The target is a bacterial PRC-barrel domain-containing protein: MTHERKWQESIQVGFQVFDRDGGAEFGAVRDVCPAGRLELLVNIENGGDHCIPLDAIVDVHSEKVIVDAARLAPAVRHAIAHAHDAERPGL

The starting binder is a nanobody, numbered sequentially along its chain: EVQLVESGGGLVQPGGSLTLSCAASGFPVSSYTMAWYRQAPGKKRELVAFILSNGITMYMDSVKGRFTISRDNAKNSVYLQMNSLRAEDTAVYYCAAYDYDEDEMSWGQGTLVTVSS

Structure prediction before any mutation:
Amino acid sequence: MTHERKWQESIQVGFQVFDRDGGAEFGAVRDVCPAGRLELLVNIENGGDHCIPLDAIVDVHSEKVIVDAARLAPAVRHAIAHAHDAERPGL
Amino acid sequence: EVQLVESGGGLVQPGGSLTLSCAASGFPVSSYTMAWYRQAPGKKRELVAFILSNGITMYMDSVKGRFTISRDNAKNSVYLQMNSLRAEDTAVYYCAAYDYDEDEMSWGQGTLVTVSS
């Protein structure tokens, strides 16, 4: 049984989003260039939808978008930092 | 002074090809997100394709597989290769540069592409 590989696709809805400095995925692409703006709409886990400028993207591969989170607005960085809070014991 | 000048538009038959050029001055194209937009008569301007400063490219679904964006840093220019042209590709095509730090778009004056028999 043979399956197609899709490792060279453009950014699409549903791609997982990661910080370049590591860690688990913090979200997924909800929309690409909404209203023609050069941004991604990203759903951040437990943090809602946020726009990420395309210039923060450092790599795209294997249905993943890697961003430099340090370049993002403070509200977006806060949401990323808390994306997995519900998964931690003792909260 | 930032300036973008598009060229290469013209009349072409369906199924034909054109290459658009965008010569930039006042900034290096390698440092900005560069994009092509188009505006058909009576319609709003729409994004076509972009190339990030790190070289990642992306295309809207309507042109994917037919158009290719590229840049030549030595000539400070961006290109749009358009293949398999259709009547719905008829539009004025605009080159744009996005300055993330200033949250500003710079626009060229546009070049007309007409796809007609």

Every structure and binding outcome here is computed, and none comes from a measurement.

The binder's A35, Y98 and M105 all rest against target L38. Do A35F, Y98M and M105S together compromise binding?

Yes, predicted binding is severely compromised, and no reliable pose emerges. Reshaping three side chains around one leucine may spoil the fit, though no single substitution can be blamed. The starting design remains the baseline.

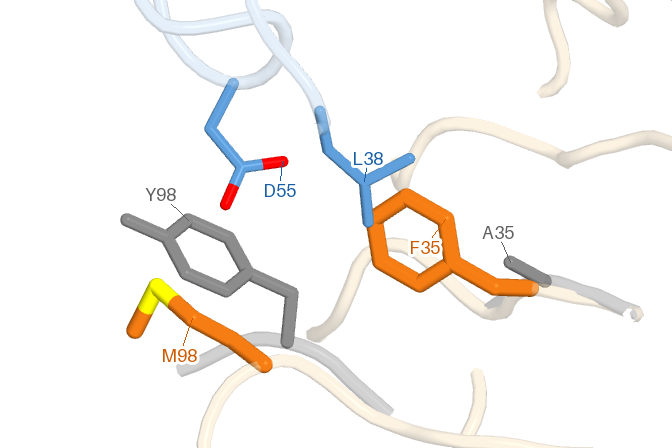
Y98M and A35F near target L38 and D55, with the variant laid onto the earlier pose, old side chains gray, new ones orange and target residues blue. In every panel, a dashed line is a polar contact in that particular model; the text follows the consensus of the predictions, so the two can differ.

In the binder's CDR2, F50 touches target C33 and L54, L52 touches target L54 and I57, and N54 hydrogen-bonds to the I57 backbone. Should F50H, L52P and N54M be carried forward?

No; they are predicted to undermine binding badly, leaving no trustworthy pose. Histidine is more polar than phenylalanine, proline constrains the backbone, and methionine cannot replace asparagine's hydrogen bond, so any of them could contribute.

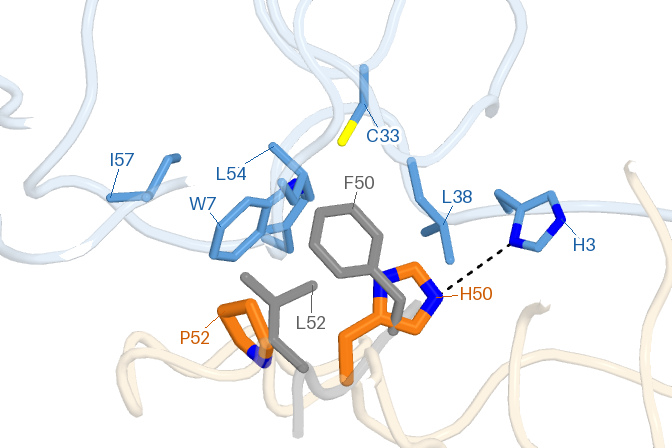
F50H and L52P beside target C33, L38, L54 and I57.

Does A35G alone, which removes the binder methyl group touching target L38, leave affinity intact?

No, predicted affinity drops. Glycine makes no lasting contact, and binder L52 also loses target I57. The methyl probably fills a small space beside the leucine, and it may steady the local backbone too.

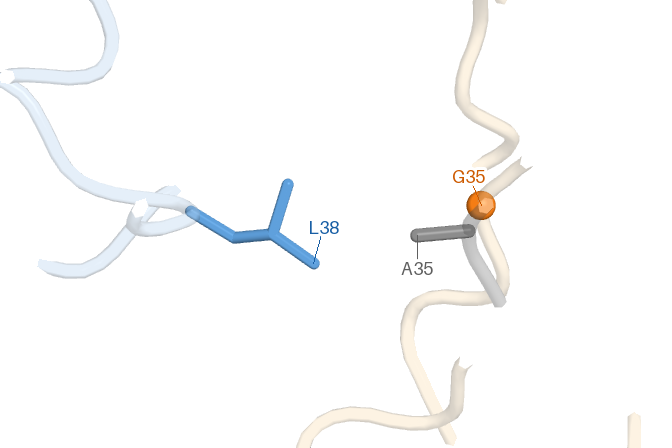
A35G next to target L38.

Neither P28 nor Y32 in the binder's CDR1 contacts the target consistently. Are P28T and Y32V predicted to strengthen or weaken binding?

Neither; predicted binding stays about the same, and the baseline stands. Binder V32 only grazes target D55, while binder I56 loses target D59. Both substituted positions seem peripheral to the interface.

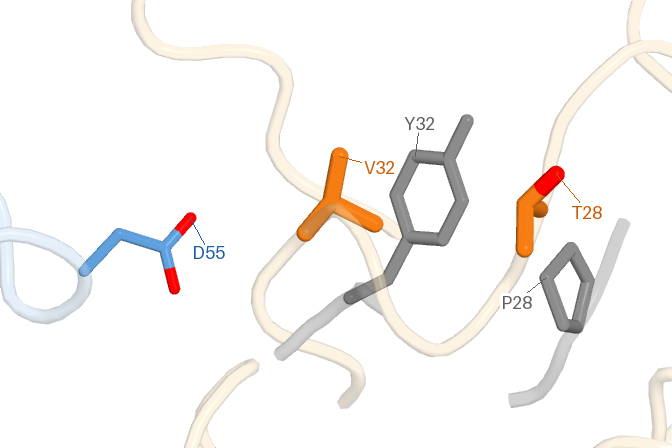
Y32V and P28T, shown with target D55.

Binder T33 touches target L38 and hydrogen-bonds to target D55, while binder L52 lies against target L54 and I57. How would you describe the impact of T33I with L52F?

Strongly negative, by the prediction, with no dependable pose. Isoleucine removes the hydroxyl that suits the aspartate, and phenylalanine may crowd its neighbors, but the two effects cannot be separated.

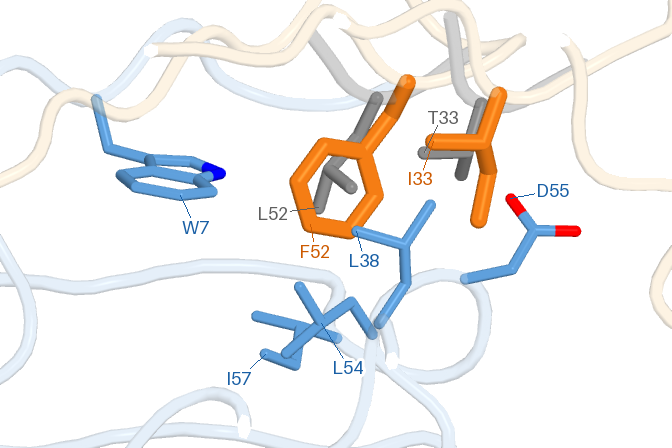
L52F and T33I with target L38, L54, D55 and I57.

Binder D103 forms a salt bridge with target R37. Does the D103N variant hold on more tightly?

Seemingly not; its modelled grip stays similar, so it is not kept. N103 has no stable contact, the pose shifts, and binder L52 and Y100 lose target I57 and D55, respectively. The salt bridge appears dispensable, as exposed charge pairs often are.

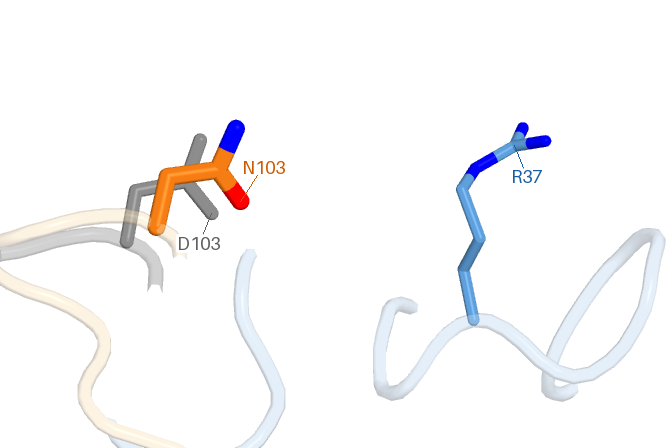
D103N, shown with target R37.

Binder L52 meets target L54 and I57, and binder M58 meets target I11 and V32. Does combining L52T with M58Y compromise binding?

It doesn't; predicted binding becomes much stronger, and this is the new baseline. T52 keeps target L54, and Y58 keeps target V32. The pose shifts, and target D55 gains hydrogen bonds from the backbones of binder T33 and S53 and from the S53 side chain. A smaller residue at 52 may let the loops settle around the aspartate, although neither substitution is tested alone.

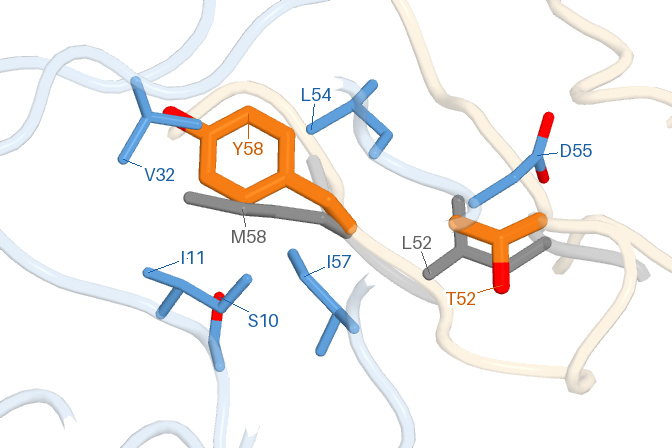
M58Y and L52T with target I11, V32, L54, D55 and I57.

Binder T33 now holds target D55 through both backbone and side chain while touching L38, and binder Y58 sits on target V32. Should T33V and Y58M join the design?

No; they are expected to undermine binding greatly. V33 touches target L38 and D55 without hydrogen bonds, and M58 contacts target I11 and V32. Binder N54 loses its bond to the D55 backbone, and binder I56 and T57 let go of target Q8. Valine has threonine's shape without its hydroxyl, a plausible cause, though position 58 changes too.

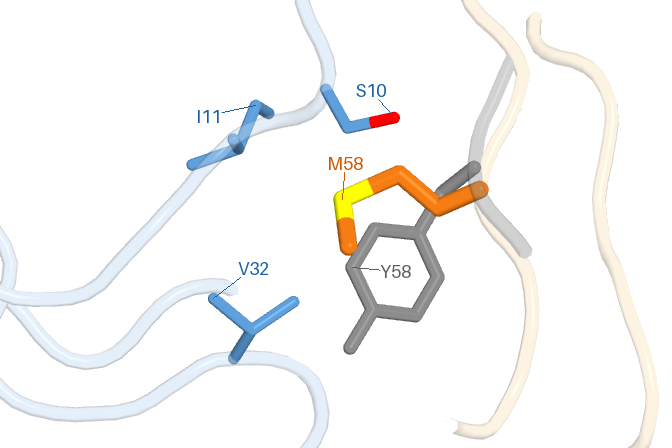
Y58M beside target S10, I11 and V32.

Does T33K by itself, replacing the binder threonine that touches target L38 and bonds to D55, leave affinity intact?

No, computed affinity falls sharply, and no convincing pose is found. Lysine might seem a good partner for aspartate, but it is probably too long for a site that fits a short hydrogen-bond donor.

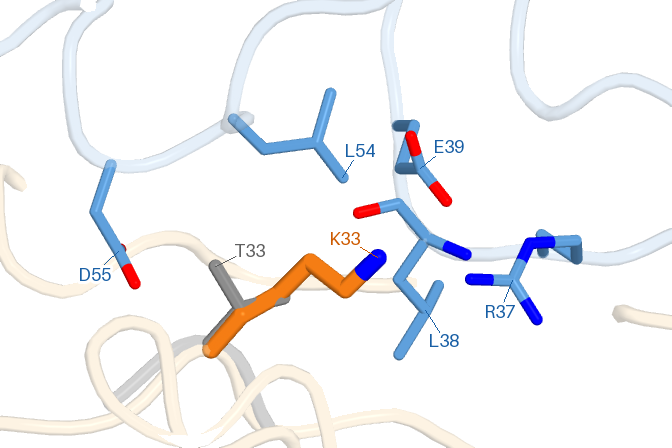
T33K laid onto the earlier pose, near target L38, E39 and D55.

Binder T33 and A35 both touch target L38, and T33 also bonds to target D55. Is the T33D and A35Y variant predicted to strengthen or weaken binding?

It is predicted to weaken it greatly. The binder adopts a different pose, with D33 hydrogen-bonding to target H78 and Y35 bonding to and leaning on target R77. Repulsion from D55 and crowding at L38 could each disfavor the original site.

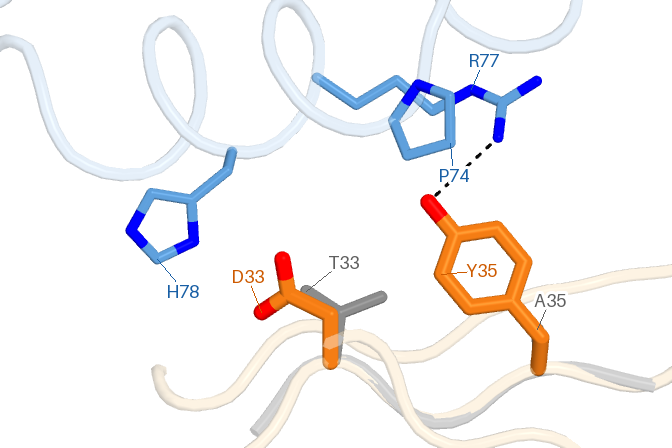
T33D and A35Y near target P74, R77 and H78, with the old binder laid onto the new pose.

Binder Y59 has no persistent contact with the target. What impact does Y59D have on binding?

A positive one, according to the prediction, and the variant becomes the baseline. The new aspartate has no persistent contact either. Binder F50 gains target V32, while binder I56 loses the target's own D59. The effect may be indirect, and these contacts do not explain it.

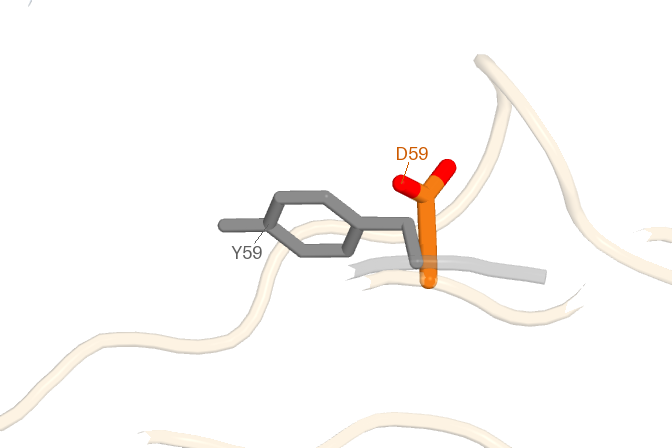
Y59D, with no target residue close enough to be drawn.

Binder A35 touches target L38, and Y58 in this baseline touches target I11 and V32. Does the variant with A35V and Y58I hold on more tightly?

Seemingly not; its modelled grip loosens greatly. V35 still meets L38, but I58 reaches only I11. As the pose shifts, binder T33, Y37 and F50 lose their respective contacts with target L38, G36 and V32, despite gains by binder I56 and Y100. Either branched side chain may push the surfaces out of register.

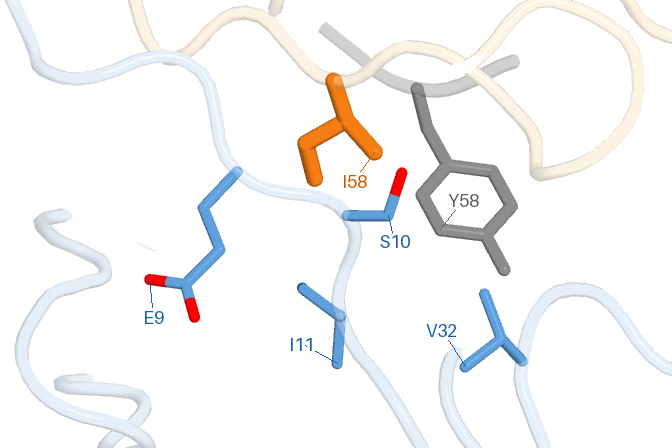
Y58I with target E9, S10, I11 and V32.

Binder Y100 lies against target E39 and P53. Does Y100R compromise binding?

Yes, predicted binding suffers heavily. R100 keeps P53 and hydrogen-bonds to the backbone of target R71, but that brings two positive charges close together. Binder N54 also loses its bond to the target D55 backbone. Repulsion and the missing aromatic ring are both plausible causes.

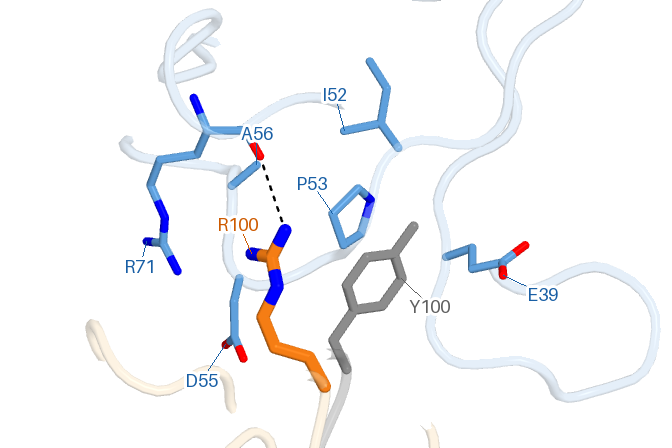
Y100R among target E39, P53, D55 and R71.

Binder T33 contacts target L38 and D55, and binder I56 rests on target Q8. Should T33D and I56Y go forward?

No; computed binding is far weaker. In a different pose, D33 touches the target's A35 and bonds to its backbone, close to the like charge of target D31, while Y56 engages target R30. Both variants carrying T33D have now left the earlier pose, suggesting that an acid fits poorly opposite D55, though neither isolates it.

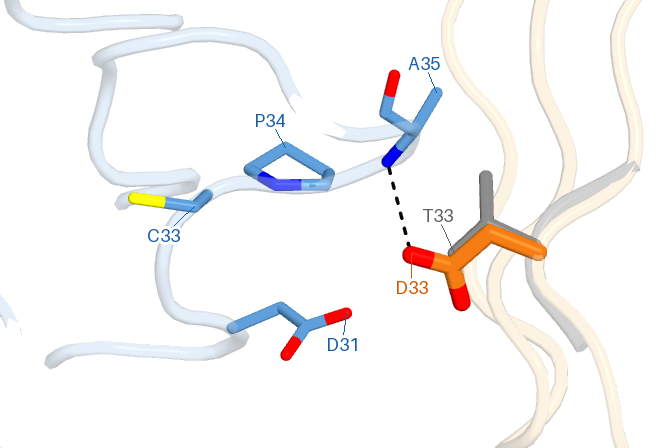
T33D near target D31, C33, P34 and A35, with the old binder laid onto the new pose.

Binder M105 nestles against target L38. Does M105D leave affinity intact?

No, predicted affinity drops steeply. D105 makes no sustained contact, and new contacts elsewhere, including a salt bridge from binder R71 to target E4, do not compensate. A short, charged side chain is probably a poor substitute for methionine's nonpolar cover over the leucine.

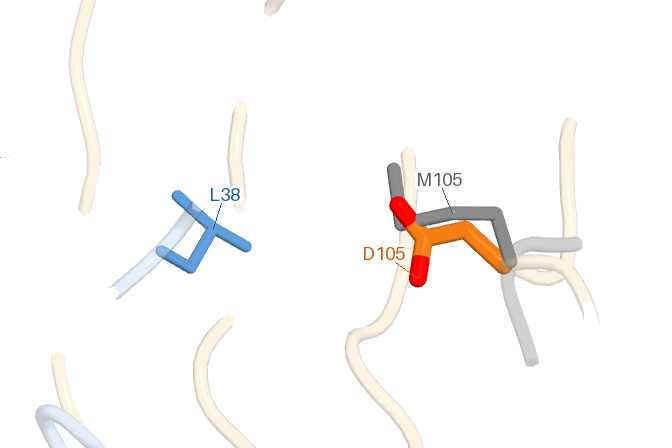
M105D, shown with target L38.

Binder T57 brushes target Q8, binder Y58 touches target I11 and V32, and binder Y98 touches target L38. Are T57S, Y58M and Y98R predicted to strengthen or weaken binding?

They are predicted to strengthen it, and all three enter the baseline. S57 makes a backbone hydrogen bond to Q8, M58 spans target S10, I11 and V32, and R98 keeps L38, presumably through its hydrocarbon stem. Binder Y100 now also touches target L38 and bonds to the backbones of L38 and L54, although binder F50 loses V32. The added hydrogen bonds may account for the gain, but no one substitution can claim it.

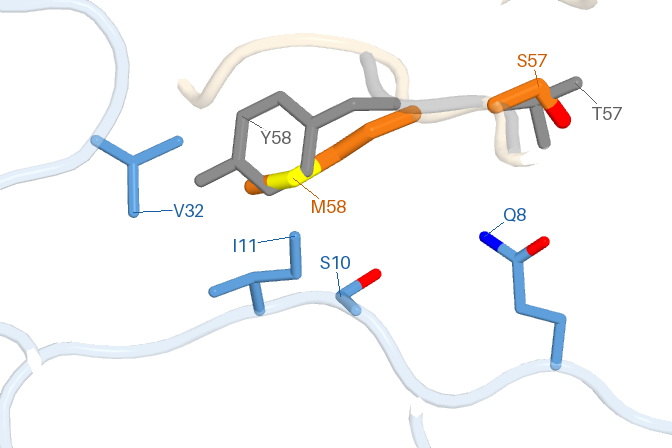
Y58M and T57S beside target Q8, S10, I11 and V32.

Binder S53 hydrogen-bonds to target D55, and binder M58 covers target S10, I11 and V32. Binder Y100 touches target L38, P53 and D55 and bonds to the target backbone. How would you describe the impact of S53Y, M58Y and Y100L?

Very negative, as modelled. Y58 keeps the same partners, but Y53 meets D55 without hydrogen bonds and L100 has no stable contact. Binder T33 and F50 also lose target L38, and binder T52 loses target L54. The hydrogen bonds lost at 53 and 100 are the likelier explanation.

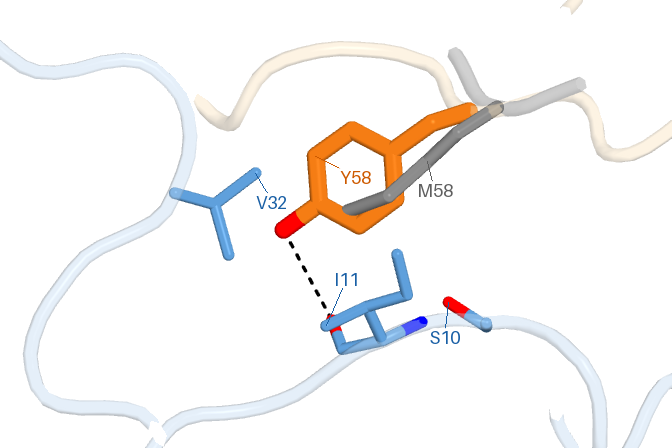
M58Y with target S10, I11 and V32.

Binder T33 and S53 both hydrogen-bond to target D55, with T33 also touching target L38. Does the T33Y and S53G variant hold on more tightly?

Seemingly not; its predicted grip is far looser, and its pose is uncertain. A bulky ring at 33 and no side chain at 53 probably dismantle the small polar cradle around the aspartate.

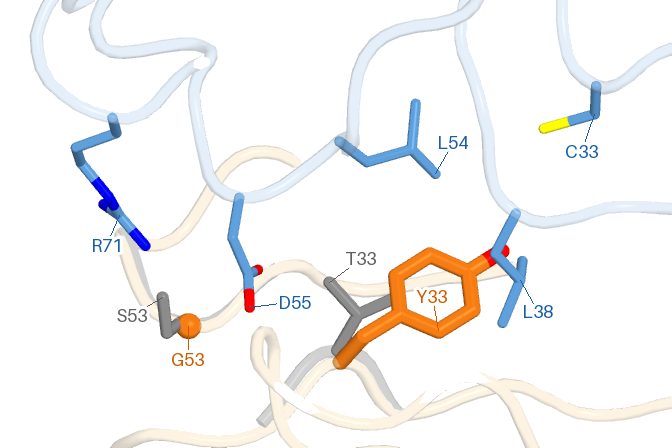
T33Y and S53G laid onto the earlier pose, near target L38, L54 and D55.

Binder N54 bonds to the backbones of target D55 and I57, binder Y100 engages target L38 and P53 through D55, and binder D103 now has no regular partner. Do N54R, Y100L and D103S compromise binding?

Yes, predicted binding is compromised. R54 touches target V58 but sits near the like charge of target R20, while neither L100 nor S103 holds a contact. The backbone bonds lost by 54 and 100 probably matter most, since position 103 tolerates losing its charge in an earlier round.

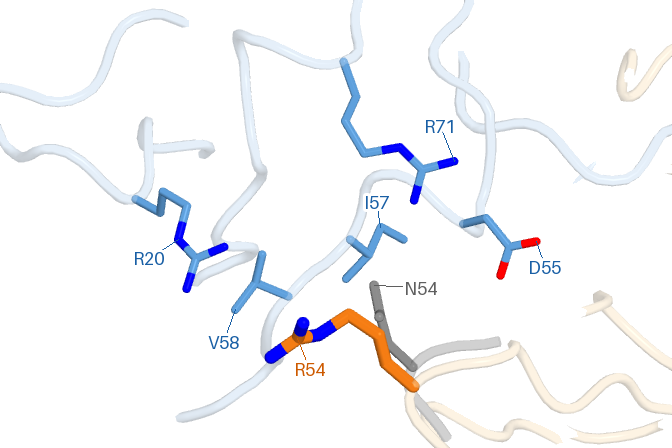
N54R among target R20, D55, I57, V58 and R71.

Which design comes out best overall?

It carries L52T, T57S, Y59D and Y98R, with methionine restored at 58. It has a confidently modelled interface and is predicted to bind far better than the starting nanobody: EVQLVESGGGLVQPGGSLTLSCAASGFPVSSYTMAWYRQAPGKKRELVAFITSNGISMDMDSVKGRFTISRDNAKNSVYLQMNSLRAEDTAVYYCAARDYDEDEMSWGQGTLVTVSS

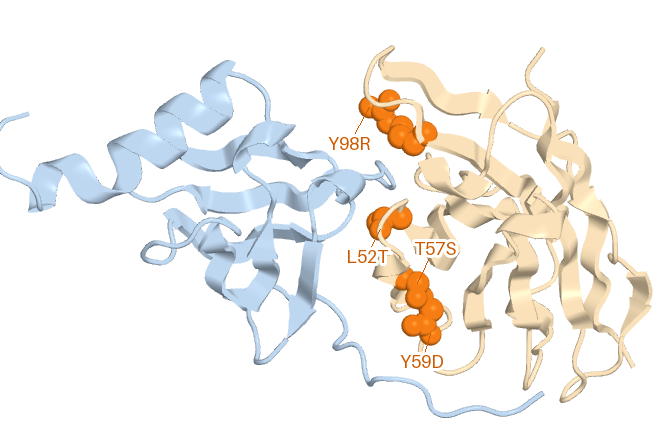
The final complex, with the target pale blue, the binder pale orange and side chains that differ from the start as orange spheres.

What does this target want from a binder?

The predictions favor short hydrogen-bonding side chains around target D55: binder T33 and S53 for the aspartate itself, and N54 for the nearby backbone. Around target L38 they favor snug nonpolar contact from a small A35, along with L47, F50, M105 and probably the stem of R98. Tyrosine at binder position 100 offers both a ring for packing and hydrogen bonds to the target backbone, while binder Y37 bonds to the backbone of target G36. In the favored CDR2, a compact T52 meets target L54, I56 and S57 meet target Q8, and M58 covers target I11 and V32, where tyrosine also fits.

The predictions disfavor lysine at binder position 33, glycine at 35, arginine at 100 and aspartate at 105, each tested alone. Combined substitutions also argue, less directly, against other replacements for T33, larger residues at 35, and giving up the hydrogen bonds of S53, N54 or Y100. Close fit around target L38 and well-placed neutral donors around target D55 appear to count for more than charge pairing.